The target is the small, regulatory subunit of acetolactate synthase, an enzyme of branched-chain amino acid biosynthesis.

Target sequence: MAVTKHTLVALVEDRPGVLNRVSSLFRRRNFNIESIAVGHTEQPNLSRMTIVVEGNDAKVEQVRKQLDKVIEVVKIVDITNDNPVARELALIKVKATASTRSEIIQIVDIFRANIVDVSPDSLIVEVTGDEEKVNSLMDLLRGFGIREIARTGSIALTRGGAGPLQVEEVKAPKQLPKPSIREAETPPDW

Starting design, a 66-residue minibinder: DDDDDEEEKEEIKELIKELKRLAKKAGTKFAKRIFNLAEKQEKNKDQNPKHVIRALKYFPKLIKKQ

Modelled complex:
């Protein structure tokens, strides 16, 4: 079975030590982690981890099951095959000379990225998008000389109005039923 | 490694042919800009061919998103 990228989403309690517990499970299973992105959620005590790993389906399911046993992990879902919306931000510091600056700017314009810093001998380019977009821009800029790159790793949501995280709200000893979510307008398709 | 260079040069050539077809079909100035950028990458001998290939594989999406 081929090794593929898997995107796991974990909702975790926002407590000290949770990141270490999660990362230790991956380390003990000898996974190749591509990225981990962590941030607060719409719920004040929960953080969302978007974890991209390489592995076969069986190995990834094993780690998902182990993470599900961690008390602080409220929910974990493998969304790889759910056609998620996945996005990353990258900052690329590229060498720019008087003779190359205009060409770099044209490439940035084609990718609809932004120049966020200008210095006499470099530019910092900000790009957001999926991994393919970020990698493509990065690869084009390599020819000018990349001084450094900072990448956030992907964050991801499943599509549509329902979230994969509704089960936690049902499990909590909560009061009244959830309010109905008004159907949002669909963004334009590209 | 030398054999890889020939295989990679052929892959770049095929990617450029497909990009020319897509840009002609789209018929926009933006699509032409994307194709011209791709041709520059093919002619750039200083670039790693593997990086060129990965970059060019995204270009169809640039043309279609216009």

The site is mostly helical, with the target's nonpolar I107, I110, F111, L140 and F144 among charged residues such as E103, D109, R112, E132, D139 and R142. The binder meets it with its second and third helices and the loop between them. Residues numbered above 100 belong to the target, and all others to the binder. All structures and binding effects are computational estimates that only experiments could confirm.

## Candidate 1: K40R/D46N

The binder's K40 grazes the target's E103, while D46, in the loop, makes no stable contact. The predicted consequence of K40R/D46N is strengthened binding. R40 packs against E103, forms a salt bridge with it and hydrogen-bonds to Q106, whereas N46 only brushes G143. Arginine's reach and multiple donors plausibly help, although neither mutation is tested alone. This becomes the working design.

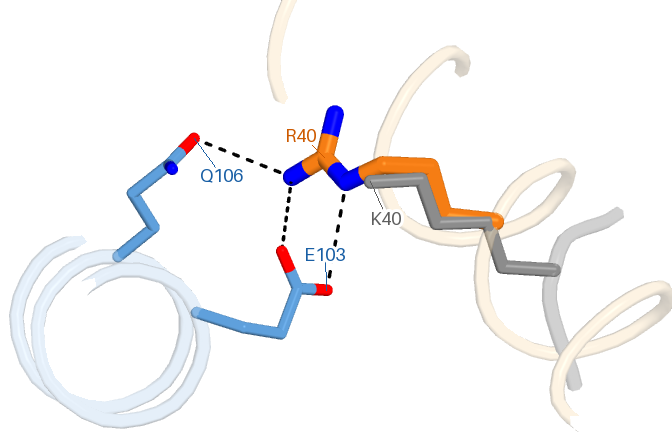
K40R beside target E103 and Q106, with the old side chain gray, the new one orange and target residues blue. The close-ups each come from a single predicted structure, whose polar contacts are dashed; the discussion ignores those that don't recur across predictions.

## Candidate 2: Q41L

Q41, in helix 2, hydrogen-bonds to the target's E103 and rests on L140. When Q41L is modeled, the complex is stabilized. L41 gives up that bond but still meets L140, and the binder's H51 gains a hydrogen bond to the D139 backbone. A nonpolar side chain probably suits this leucine neighbor better than an amide. Q41L is carried forward.

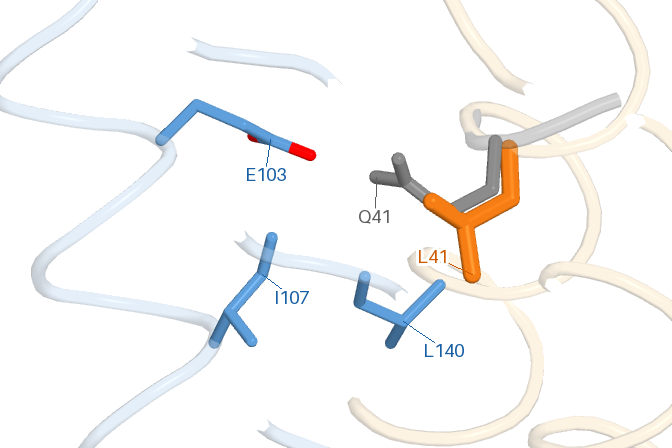
Q41L with target E103, I107 and L140.

## Candidate 3: H51N/Y58N

In helix 3, H51 binds the D139 backbone and lies against D139 and R142, while Y58 covers F111, E132 and K133. Should the binder carry H51N/Y58N, its predicted affinity falls sharply. No reliable bound arrangement emerges. Asparagine probably cannot replace the rings' packing surface, but the two effects cannot be separated.

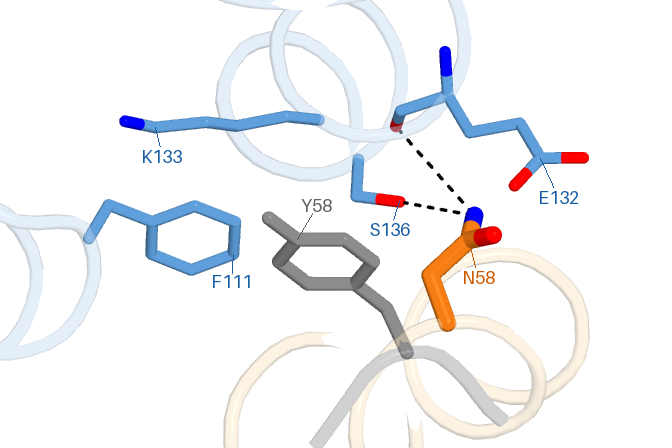
Y58N with target F111, E132, K133 and S136.

## Candidate 4: Q47I

The loop residue Q47 hydrogen-bonds to the backbone of the target's L140. The computed consequence of Q47I is greatly weakened binding. I47 merely skims L140 and G143. Isoleucine has no polar side-chain group, so the lost bond is a likely cause.

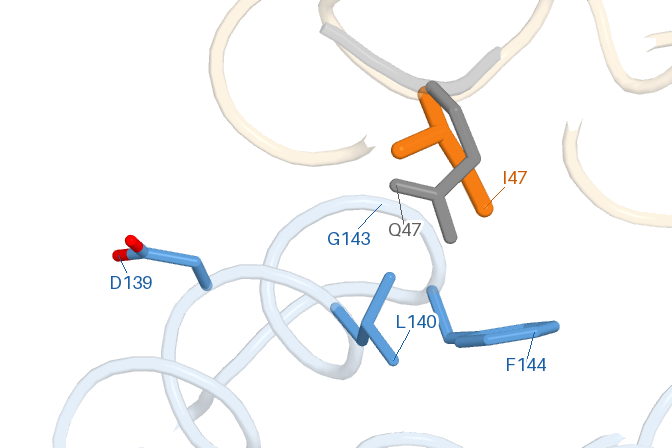
Q47I with target D139, L140, G143 and F144.

## Candidate 5: K61H

K61, in helix 3, lies along the target's E132 and forms a salt bridge with it. When K61H is modeled, the complex is destabilized. H61 scarcely reaches E132, presumably because histidine is too short and too seldom charged to maintain the pairing.

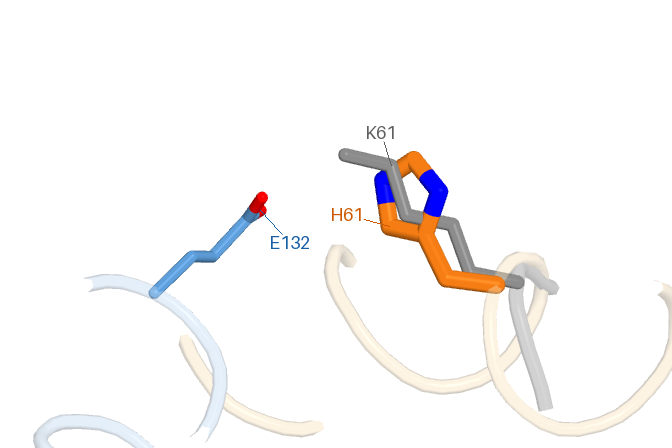
K61H beside target E132.

## Candidate 6: I34R/N46W

I34, in helix 2, lightly contacts the target's I110, and N46 lightly contacts G143. With I34R/N46W, affinity is expected to drop steeply. The binder finds no dependable placement. A charge beside I110 or a bulky indole in the loop could each be responsible.

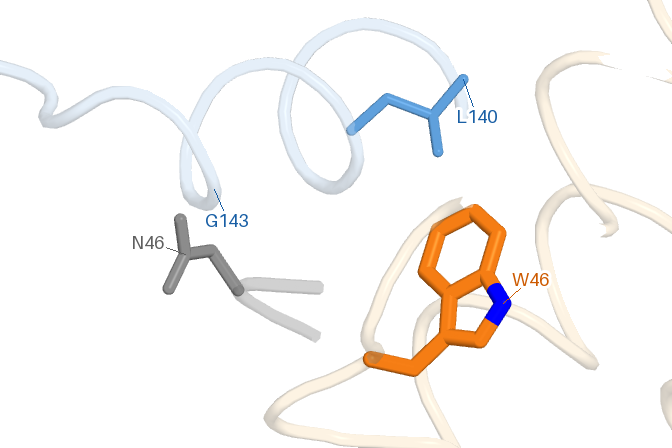
N46W laid onto the earlier design's pose, near target L140 and G143.

## Candidate 7: L62I

L62, late in helix 3, rests against the target's I110. The predicted consequence of L62I is essentially preserved binding. I62 contacts both I110 and F111, suggesting that either aliphatic isomer fits here. The working design retains leucine.

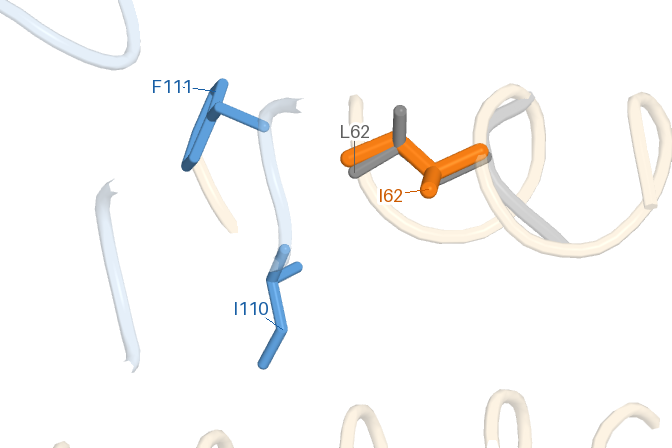
L62I with target I110 and F111.

## Candidate 8: H51K

H51 lies against the target's D139 and R142 and bonds to the D139 backbone. When H51K is modeled, the complex is strongly destabilized, with no well-defined binding mode. Lysine might pair with D139, but it lacks the compact ring and would bring positive charge near R142, either of which could explain the loss.

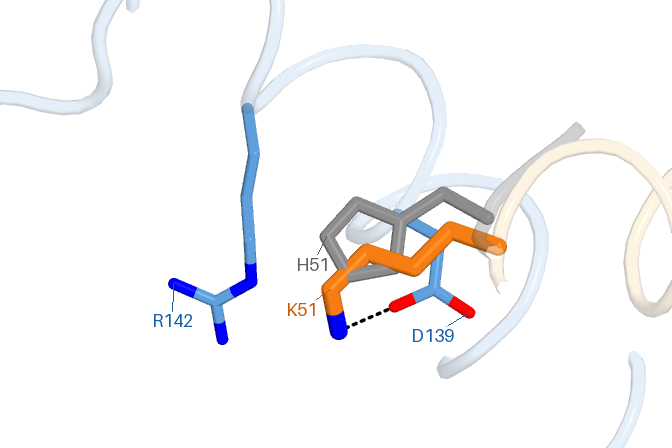
H51K with target D139 and R142.

## Candidate 9: F30D/I34L

In helix 2, F30 packs against the target's I110 and R112, while I34 just reaches I110. Should the binder carry F30D/I34L, its computed affinity falls markedly. The bound position becomes uncertain. Replacing an aromatic ring with a small carboxylate beside I110 is chemically unfavorable, though I34L may also contribute.

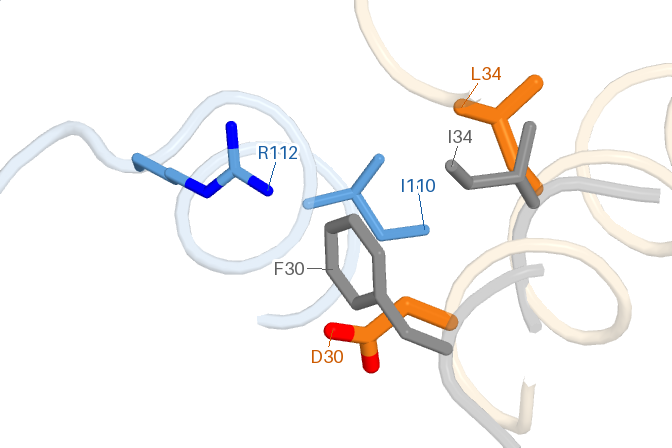
F30D/I34L with target I110 and R112.

## Candidate 10: F30Y

The ring of F30 sits against the target's I110 and R112. The predicted consequence of F30Y is strengthened binding. Y30 keeps both contacts and adds a hydrogen bond to the I110 backbone. Its hydroxyl apparently supplies a polar anchor without sacrificing ring packing. F30Y joins the working design.

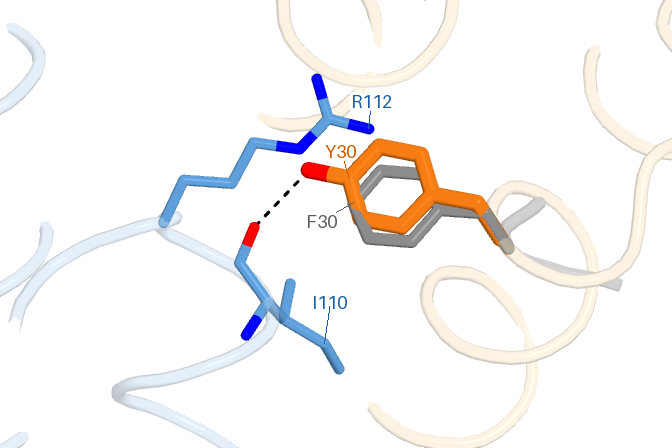
F30Y with target I110 and R112.

## Candidate 11: K9R/V52L

K9, in helix 1, has no persistent target contact, and V52, in helix 3, grazes L140. When K9R/V52L is modeled, the complex is destabilized. Neither new side chain gains a contact, while the R40–E103 salt bridge and the H51 bond to D139 disappear. The larger leucine may shift the helices, but its effect is not isolated.

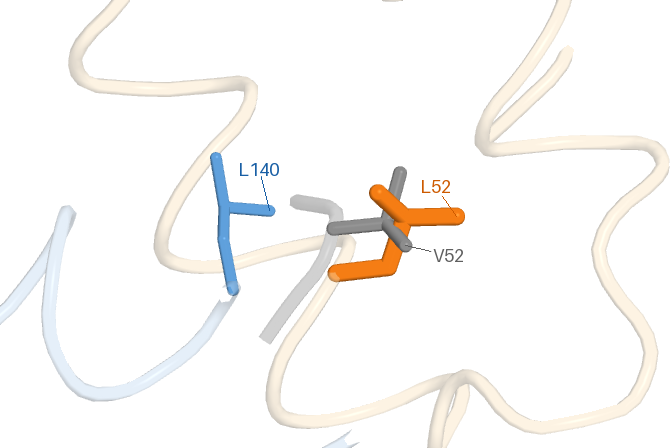
V52L beside target L140.

## Candidate 12: Q47I

In the working design that now contains Y30, Q47 still bonds to the target's L140 backbone. With Q47I in this background, predicted affinity falls, though less steeply than in candidate 4. I47 only brushes L140, G143 and F144, and the R40–E103 salt bridge is lost. Glancing nonpolar contacts again seem a poor substitute for the hydrogen bond.

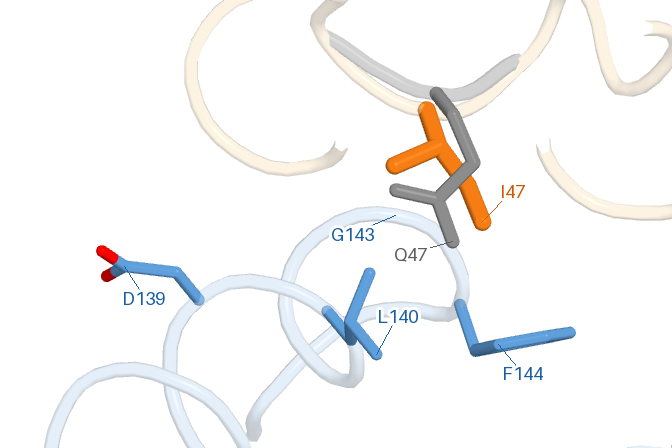
Q47I near target D139, L140, G143 and F144.

## Candidate 13: E42S

E42, in helix 2, makes no lasting contact with the target. The computed consequence of E42S is roughly preserved binding. S42 is equally uninvolved, which probably explains the tolerance. The mutation is not adopted.

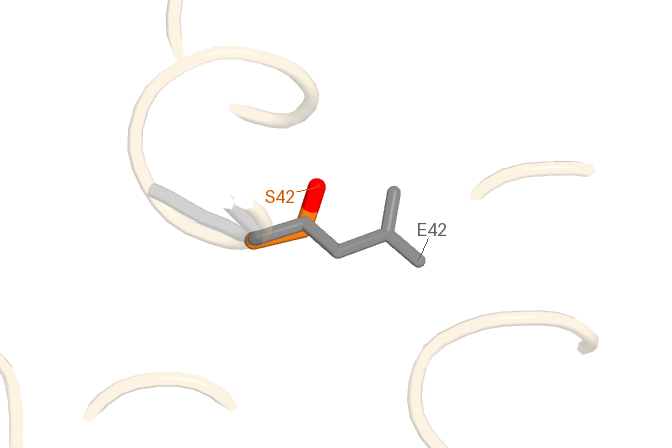
E42S, with no target residue close enough to draw.

## Candidate 14: E6A

E6, in helix 1, does not engage the target. When E6A is modeled, the complex is largely unaffected. A6 makes no stable contact either, so this charge appears dispensable. The working design is unchanged.

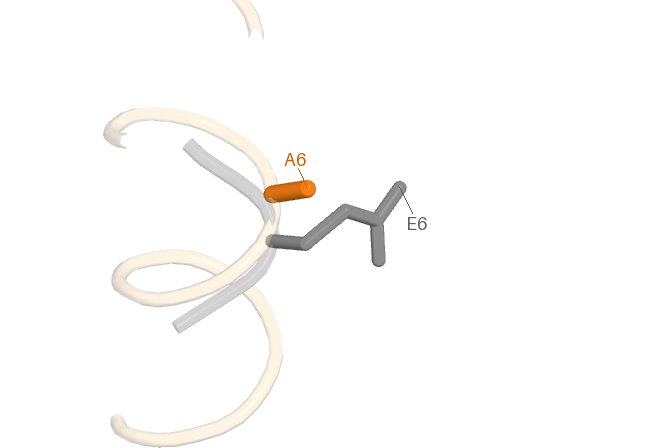
E6A, with no target residue near enough to show.

## Candidate 15: R33Y

R33, in helix 2, forms a salt bridge with the target's D109 and packs against I110. Should the binder carry R33Y, its affinity is predicted to fall sharply. No convincing complex is obtained. Tyrosine cannot supply the positive charge, and its rigid ring may fit poorly where arginine can bend.

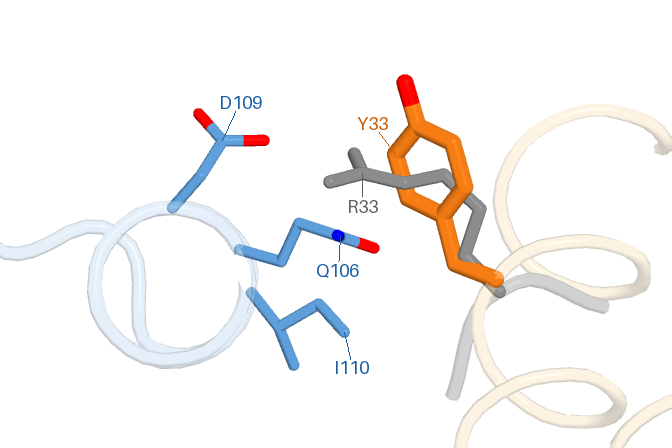
R33Y laid onto the earlier design's pose, with target Q106, D109 and I110.

## Candidate 16: L41I

L41 rests on the target's L140. The predicted consequence of L41I is greatly weakened binding. I41 still meets L140, but the R40–E103 salt bridge and the H51 bond to D139 are lost. Branching nearer the backbone may alter how the helices seat, so hydrophobicity alone seems insufficient.

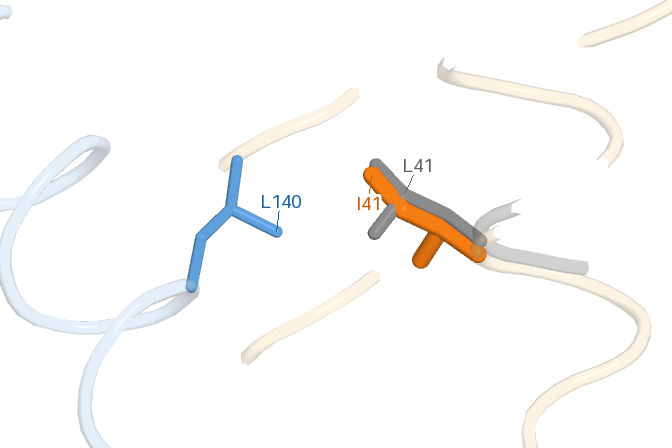
L41I beside target L140.

## Candidate 17: F59Y/L62F

In helix 3, F59 packs against the target's F111, and L62 now only skims I110. When F59Y/L62F is modeled, the complex is severely destabilized and its geometry is unresolved. Both side chains grow, so crowding or a buried hydroxyl is plausible, but neither mutation can be singled out.

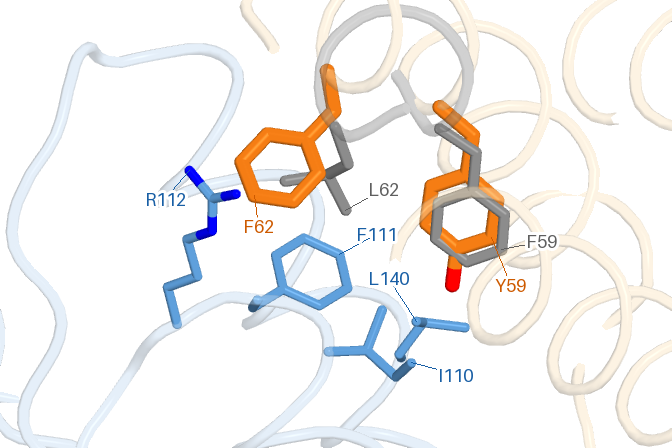
F59Y/L62F with target I110, F111, R112 and L140.

## Candidate 18: I34Y

I34 makes marginal contact with the target's I110. With I34Y, affinity is expected to fall steeply, and the binder has no reliable placement. So light a contact does not explain the loss; isoleucine may support the binder's own packing, or leave too little room for a ring.

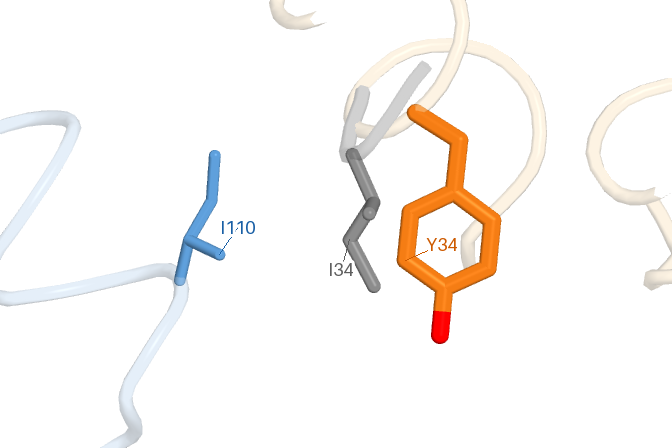
I34Y laid onto the earlier design's pose, beside target I110.

## Final design

The best design is candidate 10, carrying F30Y/K40R/Q41L/D46N. Its interface is modeled with confidence, and its predicted binding is far stronger than that of the starting design.

Final sequence: DDDDDEEEKEEIKELIKELKRLAKKAGTKYAKRIFNLAERLEKNKNQNPKHVIRALKYFPKLIKKQ

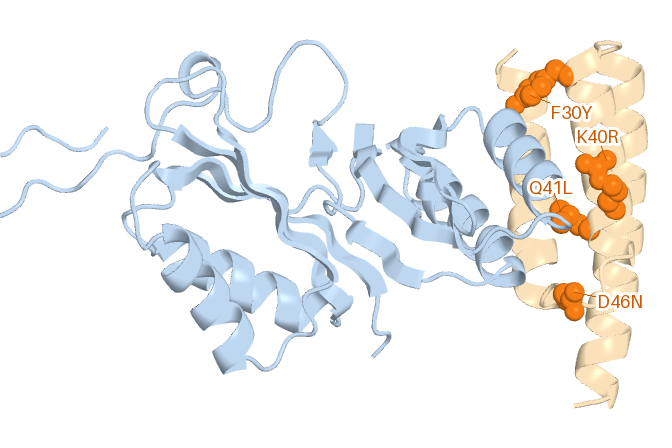
The final complex, with the target pale blue, the binder pale orange and side chains that differ from the start as orange spheres.

The predictions favor a nonpolar center, with the binder's L37 on the target's I107 and I110, L41 and A55 on L140, and Y58 and F59 on F111. Around it, they favor long cationic side chains opposite target acids: R33 with D109, R40 with E103, R54 with D139 and K61 with E132. They also favor hydrogen bonds to the target backbone, from tyrosine at 30 to I110, glutamine at 47 to L140 and histidine at 51 to D139.

The models disfavor isoleucine at 41 or 47, lysine at 51, tyrosine at 33 or 34, and histidine at 61. Every tested replacement of I34 occurs in a poorly predicted binder, while shrinking the rings at 30 or 58 and enlarging 59 and 62 are disfavored only as parts of double mutations. Isoleucine at 62 and small residues at 6 and 42 are tolerated without a predicted gain.